# Side-chain swaps in a nanobody against an NAD(P)H-hydrate dehydratase

The target is the ADP-dependent NAD(P)H-hydrate dehydratase of Ligilactobacillus equi.

Target sequence: MLLLTTDILSQVITPRPLLSHKGNFGRVLAIGGSLNFGGAIIMASQAAVYAGAGLVSCATNRANLSALHARCPEVMFLDYHDQKQTLSAIQQNDVIIIGPGLDLDDFGFELLSLVLTYAKEDCPVIIDGSAITLLSQHPFLVNYPSLKRGACKVEPYVL

Starting nanobody, numbered sequentially along the chain: QVQLQESGGGLVQPGGSLRLSCAASGSISSRYTAGWYRQAPGKQREPVAISFVSGDTYYAEPVKGRFTISRDNAQNKVYLQMNSLKPEDTAVYYCWLLDSSSRTVSWGQGTQVTVSS

Folding the sequences together gives this model.
Amino acid sequence: MLLLTTDILSQVITPRPLLSHKGNFGRVLAIGGSLNFGGAIIMASQAAVYAGAGLVSCATNRANLSALHARCPEVMFLDYHDQKQTLSAIQQNDVIIIGPGLDLDDFGFELLSLVLTYAKEDCPVIIDGSAITLLSQHPFLVNYPSLKRGACKVEPYVL
Amino acid sequence: QVQLQESGGGLVQPGGSLRLSCAASGSISSRYTAGWYRQAPGKQREPVAISFVSGDTYYAEPVKGRFTISRDNAQNKVYLQMNSLKPEDTAVYYCWLLDSSSRTVSWGQGTQVTVSS
């Protein structure tokens, strides 16, 4: 079972930039960051605001809260250790970004697994940074419904 | 590999009850997240109830107060008690299990629940 196959990656990698036009996104959820690495997920959240998202939530380590709001006061903070609220956000958002600055530990794997299992059927999932690494290391993840539908995008998030 | 076996599905009248069971076998740790999702024909899959490794639980809004998830970690079983069933609860119910320490995710084959008079 080779799950680093080009077939899966070609289905989730697209040439279209996230920032293509107004109104592409209602609600965006950005999941990432760690105790020592908040910059990437903060920049991803800011880019979603600049792309015209109606509401941006950033699910990250609470240690990043002050820096997040100093840079992007309009972004809603979620503590990604609150798994009930994180799952509710996964279900309620129209676009999900996961990976920037995320640790490669058991918790990071759990977050990625929840996103890939429970993202809405037509919700684009942009997989970047550490989430790409986690995906490549765990072959059974490619059988998740979101990846089978081709809704996931695996590309670096450029700010 | 972790294998999941669901049981307890069937046909029931509105207002009735069913208890779904999911037995996990194979190499799993004592710390896992497990739960149930469902899918009706032509509809998106949706979470029903999740028992997180932290001890927290999640219930989808349509089932709050009617469904209860529980688990027996000694026997690696997960249960879904379904009360006050409605026709809208008709779906295939899937058990799933996430063992983060072994990096294992498993899904069951599903059990049919039909609520009809």

Every structure and binding effect described here is predicted by computation, not measured.

## Variant 1

Problem: The starting nanobody is the first template. How does S101E, in CDR3, fare?

Solution: The calculation disfavors it. Ser101 only grazes the target's Asp106, and with glutamate no reliable pose emerges. Repulsion between the two acids is a plausible cause.

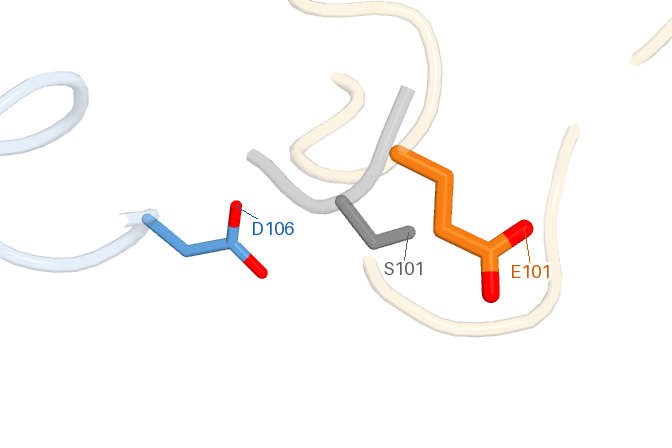
S101E beside the target's Asp106, with the old side chain gray, the new one orange and target residues blue. The close-ups each come from a single predicted structure, whose polar contacts are dashed; the text counts only contacts that most of the models share.

## Variant 2

Problem: What follows from F52S/V105Q, in CDR2 and CDR3?

Solution: The pair is disfavored, and its placement is uncertain. In the template, Phe52 rests on the target's Gln83 and Leu114, and Val105 on its Phe109 and Tyr144. Both swaps make a nonpolar contact residue polar, so either could be responsible.

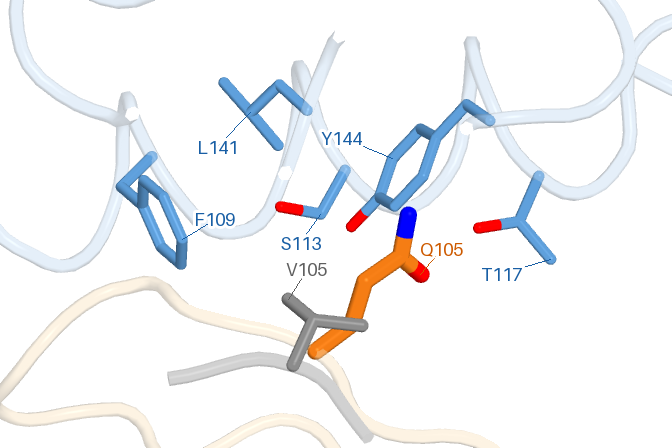
V105Q overlaid on the template's pose, near target Phe109 and Tyr144.

## Variant 3

Problem: What does S100M do in CDR3?

Solution: It is strongly favored and becomes the template. Serine touches only the target's Asp106, whereas methionine also reaches Phe109 and Glu110. The longer, flexible side chain probably covers more of this helix. The binder's Arg31 also gains a salt bridge to Asp106, although its Asp56 and Val105 lose some packing.

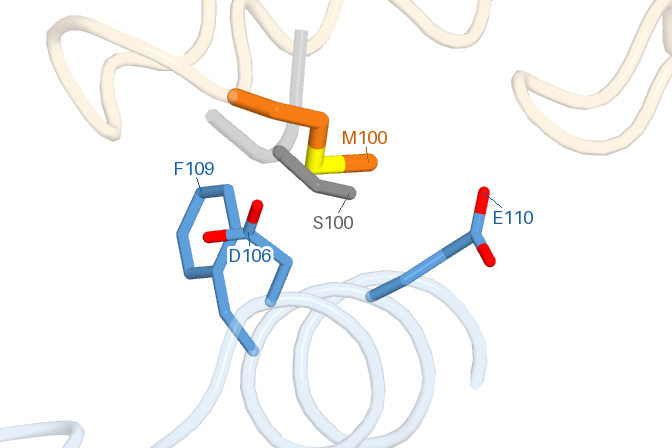
S100M with target Asp106, Phe109 and Glu110.

## Variant 4

Problem: How do the neighboring CDR3 swaps R103L/T104I fare?

Solution: The calculation favors them, and both join Met100 in the template. Leu103 gives up arginine's salt bridge to the target's Asp106 and hydrogen bonds to its backbone, but still lies against Phe109 and His138. Thr104 packs against the target's Phe140, while Ile104 only brushes Phe140 and Leu141. Nonpolar side chains may suit this ring-rich patch, but neither swap can be credited alone.

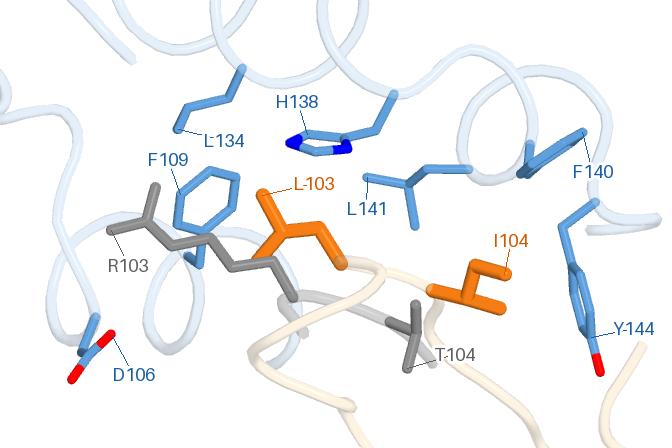
R103L/T104I with target Phe109, His138, Phe140 and Leu141.

## Variant 5

Problem: What is the effect of F52L in CDR2?

Solution: It is heavily disfavored, with no dependable pose. Phe52 now sits against the target's Gln83 and Glu110. Leucine is also hydrophobic, which suggests that the ring's size or flat shape matters.

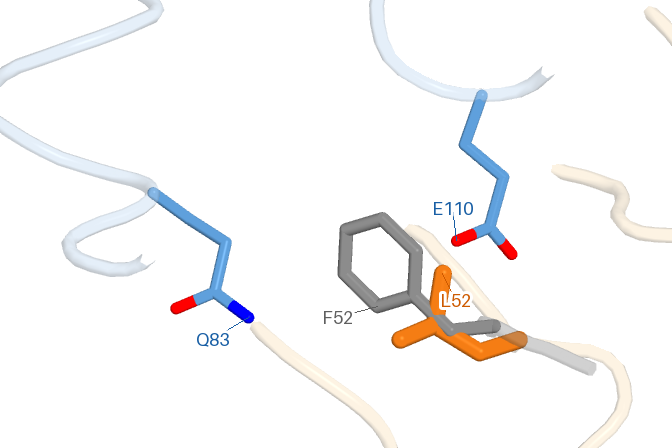
F52L overlaid on the template's pose, with target Gln83 and Glu110.

## Variant 6

Problem: How does L103M/I104N in CDR3 compare with the template?

Solution: The calculation strongly disfavors it. Met103 keeps leucine's contacts with the target's Phe109 and His138, and Asn104 packs against Phe140, which isoleucine only skims. These local contacts do not explain the drop. Packing lost by the binder's Thr33, Tyr37 and Val53 may contribute.

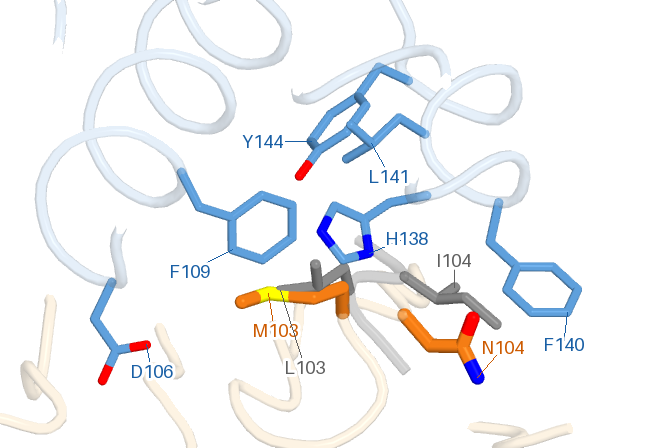
L103M/I104N with target Phe109, His138 and Phe140.

## Variant 7

Problem: What happens with T33Y/Y58V, in CDR1 and CDR2?

Solution: This variant is sharply disfavored and cannot be placed reliably. Thr33 hydrogen-bonds to the target's Glu110, and Tyr58 covers its Lys84 and Leu87. A ring may crowd the first site, and valine may underfill the second.

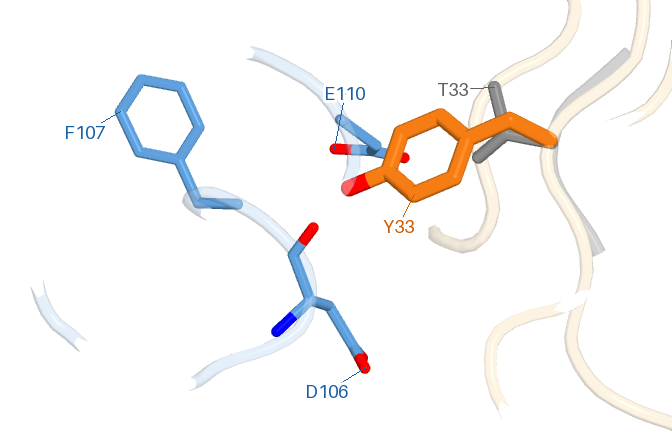
T33Y overlaid on the template's pose, near target Asp106, Phe107 and Glu110.

## Variant 8

Problem: How does T33P/V105F, in CDR1 and CDR3, turn out?

Solution: It is strongly disfavored, and the pose is uncertain. Proline lacks the hydroxyl that Thr33 can offer the target's Glu110. Phenylalanine may be too bulky where Val105 meets the target's Leu141. The two effects cannot be separated.

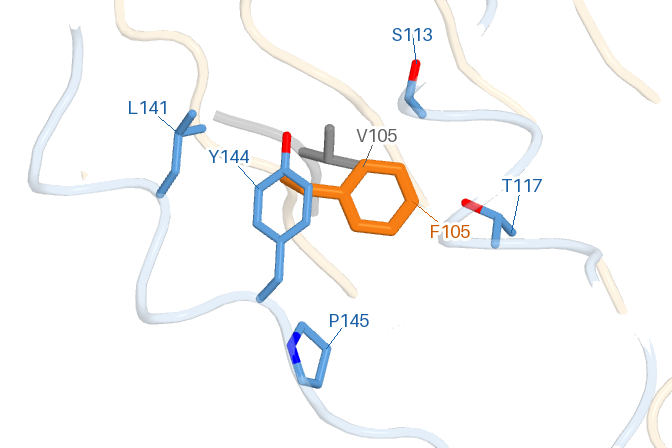
V105F near target Leu141 and Tyr144.

## Variant 9

Problem: What comes of M100S/I104R in CDR3?

Solution: The calculation disfavors it by a wide margin. The nanobody adopts a different pose, in which position 100 leaves the target's Asp106 and Glu110 and just grazes Tyr118. Position 104 moves from the target's Phe140 and Leu141 to form a salt bridge with Glu110. That bridge apparently cannot make up for the lost arrangement.

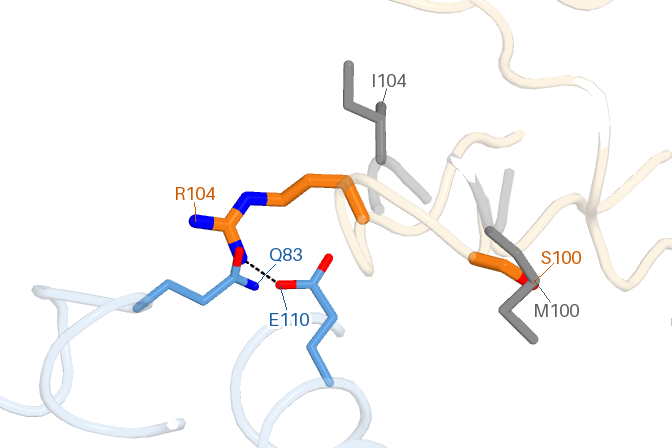
M100S/I104R with target Gln83 and Glu110, the template overlaid on the new pose.

## Variant 10

Problem: How does L103Q in CDR3 fare?

Solution: It is disfavored. Glutamine keeps leucine's packing on the target's Phe109 and His138 and adds a hydrogen bond to His138. Elsewhere, the binder's Val53 loses contact with the target's Asp106 and Glu110. The new bond may not repay the cost of partly burying a polar amide.

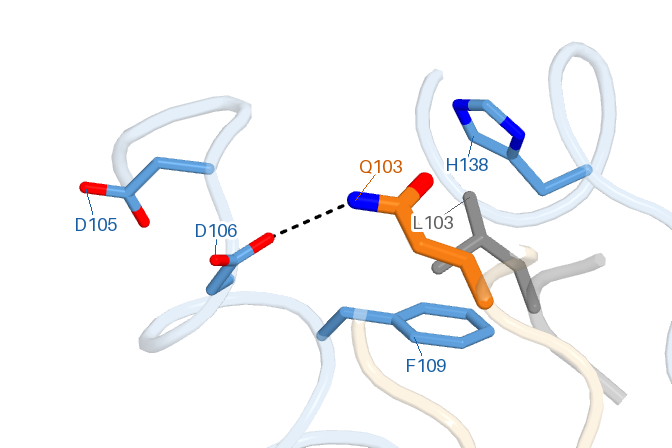
L103Q with target Asp106, Phe109 and His138.

## Variant 11

Problem: What does I104R do by itself?

Solution: The calculation strongly disfavors it and finds no trustworthy pose. Ile104 only lightly touches the target's Phe140 and Leu141, but a long, charged side chain probably fits poorly beside them. This swap is costly even with Met100 in place.

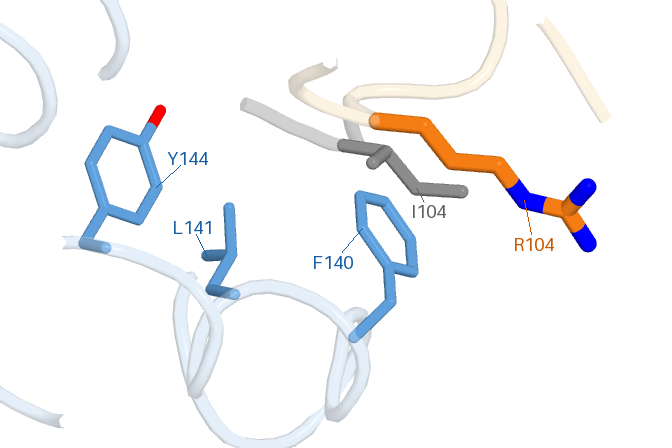
I104R near target Phe140, Leu141 and Tyr144.

## Variant 12

Problem: What is the result of S106R, at the end of CDR3?

Solution: It is heavily disfavored. Neither serine nor arginine makes lasting contact with the target, so there is no direct explanation. The binder's Tyr37 and Val53 lose contacts, which hints at an indirect shift.

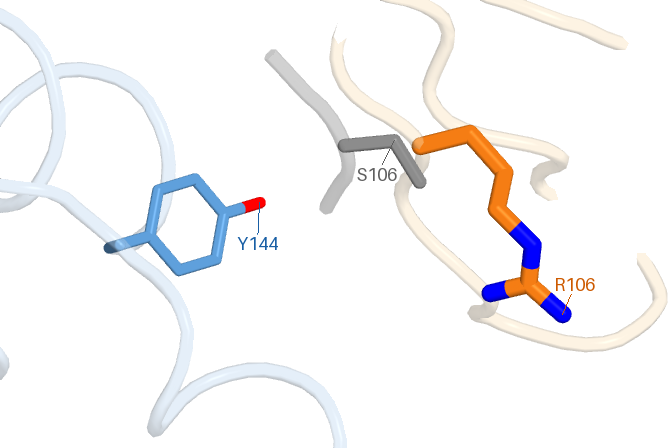
S106R with target Tyr144.

## Variant 13

Problem: How does Y58H in CDR2 compare?

Solution: It is strongly disfavored, with no convincing placement. Tyr58 lies across the target's Lys84 and Leu87. Histidine's smaller, more polar ring probably covers the leucine and the lysine's carbon chain less well.

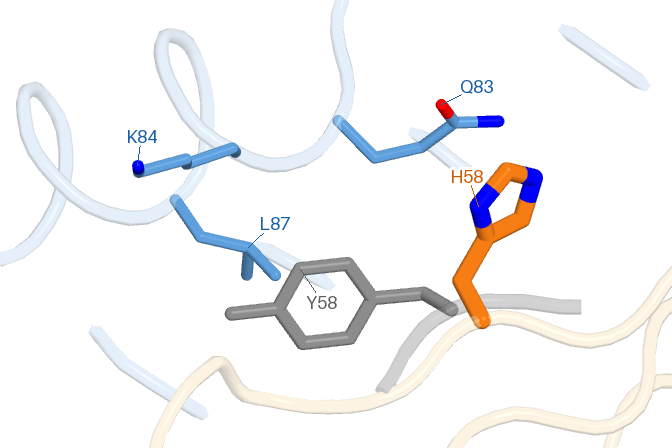
Y58H overlaid on the template's pose, with target Gln83, Lys84 and Leu87.

## Variant 14

Problem: What follows from Y58V/L103K, in CDR2 and CDR3?

Solution: The calculation disfavors the pair. Val58 keeps the target's Lys84 but trades Leu87 for Gln83. Lys103 still packs on the target's Phe109 and His138, adding a salt bridge to Asp106 and a backbone hydrogen bond to His138. As with L103Q, the binder's Val53 loses its contacts, and extra polar bonds bring no net gain.

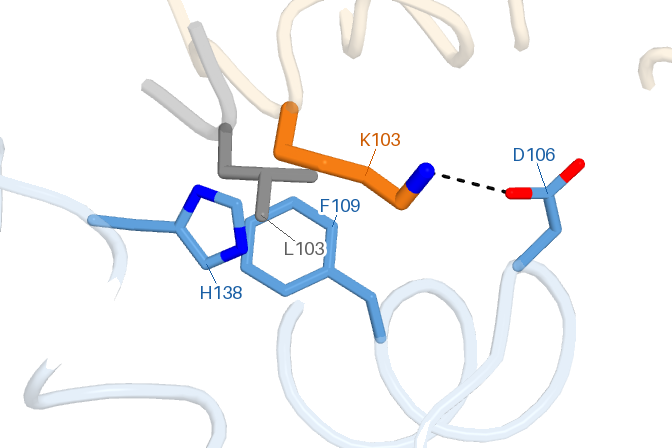
L103K with target Asp106, Phe109 and His138.

## Variant 15

Problem: How does R31Y/V105P, in CDR1 and CDR3, fare?

Solution: It is disfavored by a large margin and yields no reliable pose. Tyrosine cannot reproduce Arg31's salt bridge to the target's Asp106. Proline may distort the backbone where Val105 touches the target's Leu141. Either change could account for the result.

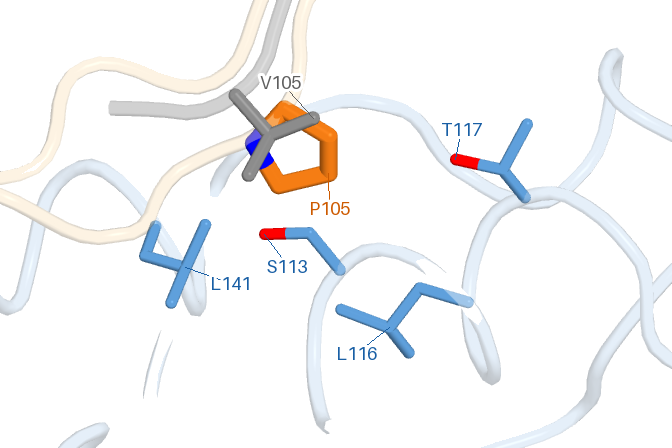
V105P overlaid on the template's pose, near target Thr117 and Leu141.

## What the target wants from a binder

The best design is variant 4, which carries S100M/R103L/T104I. The calculation strongly favors it over the start and models its interface with confidence.

Final sequence: QVQLQESGGGLVQPGGSLRLSCAASGSISSRYTAGWYRQAPGKQREPVAISFVSGDTYYAEPVKGRFTISRDNAQNKVYLQMNSLKPEDTAVYYCWLLDMSSLIVSWGQGTQVTVSS

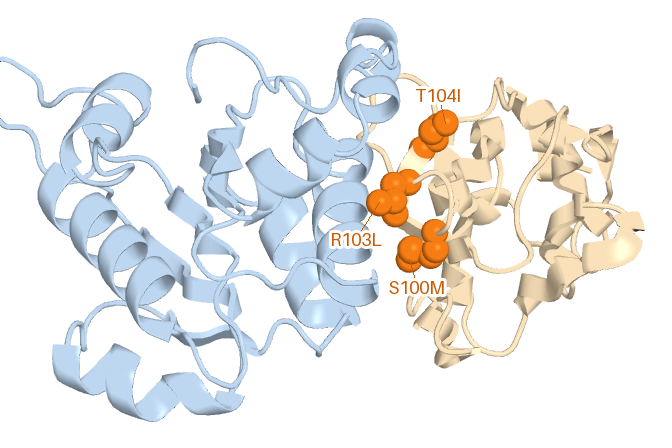
The final complex, with the target pale blue, the binder pale orange and side chains that differ from the start as orange spheres.

The predictions favor nonpolar CDR3 side chains around the target's Asp106, Phe109, Glu110 and His138. Methionine at binder position 100 brings the clearest gain, leucine does better than glutamine at 103, and isoleucine does much better than arginine at 104.

They also favor large aromatic rings in CDR2, with Phe52 against the target's Gln83 and Glu110 and Tyr58 against its Lys84 and Leu87. The binder's Arg31 and Thr33 supply polar partners for the target's Asp106 and Glu110, and its Val105 meets Leu141, though these three are changed only in pairs. The binder's Tyr37, Pro47, Trp96 and Trp107, never swapped, cover the surface around the target's Thr117, Tyr118 and Tyr144.

The predictions argue against smaller side chains at binder positions 52 and 58, glutamate at 101, and arginine at 104 or 106. They also give no support to trading nonpolar packing for an extra hydrogen bond or salt bridge.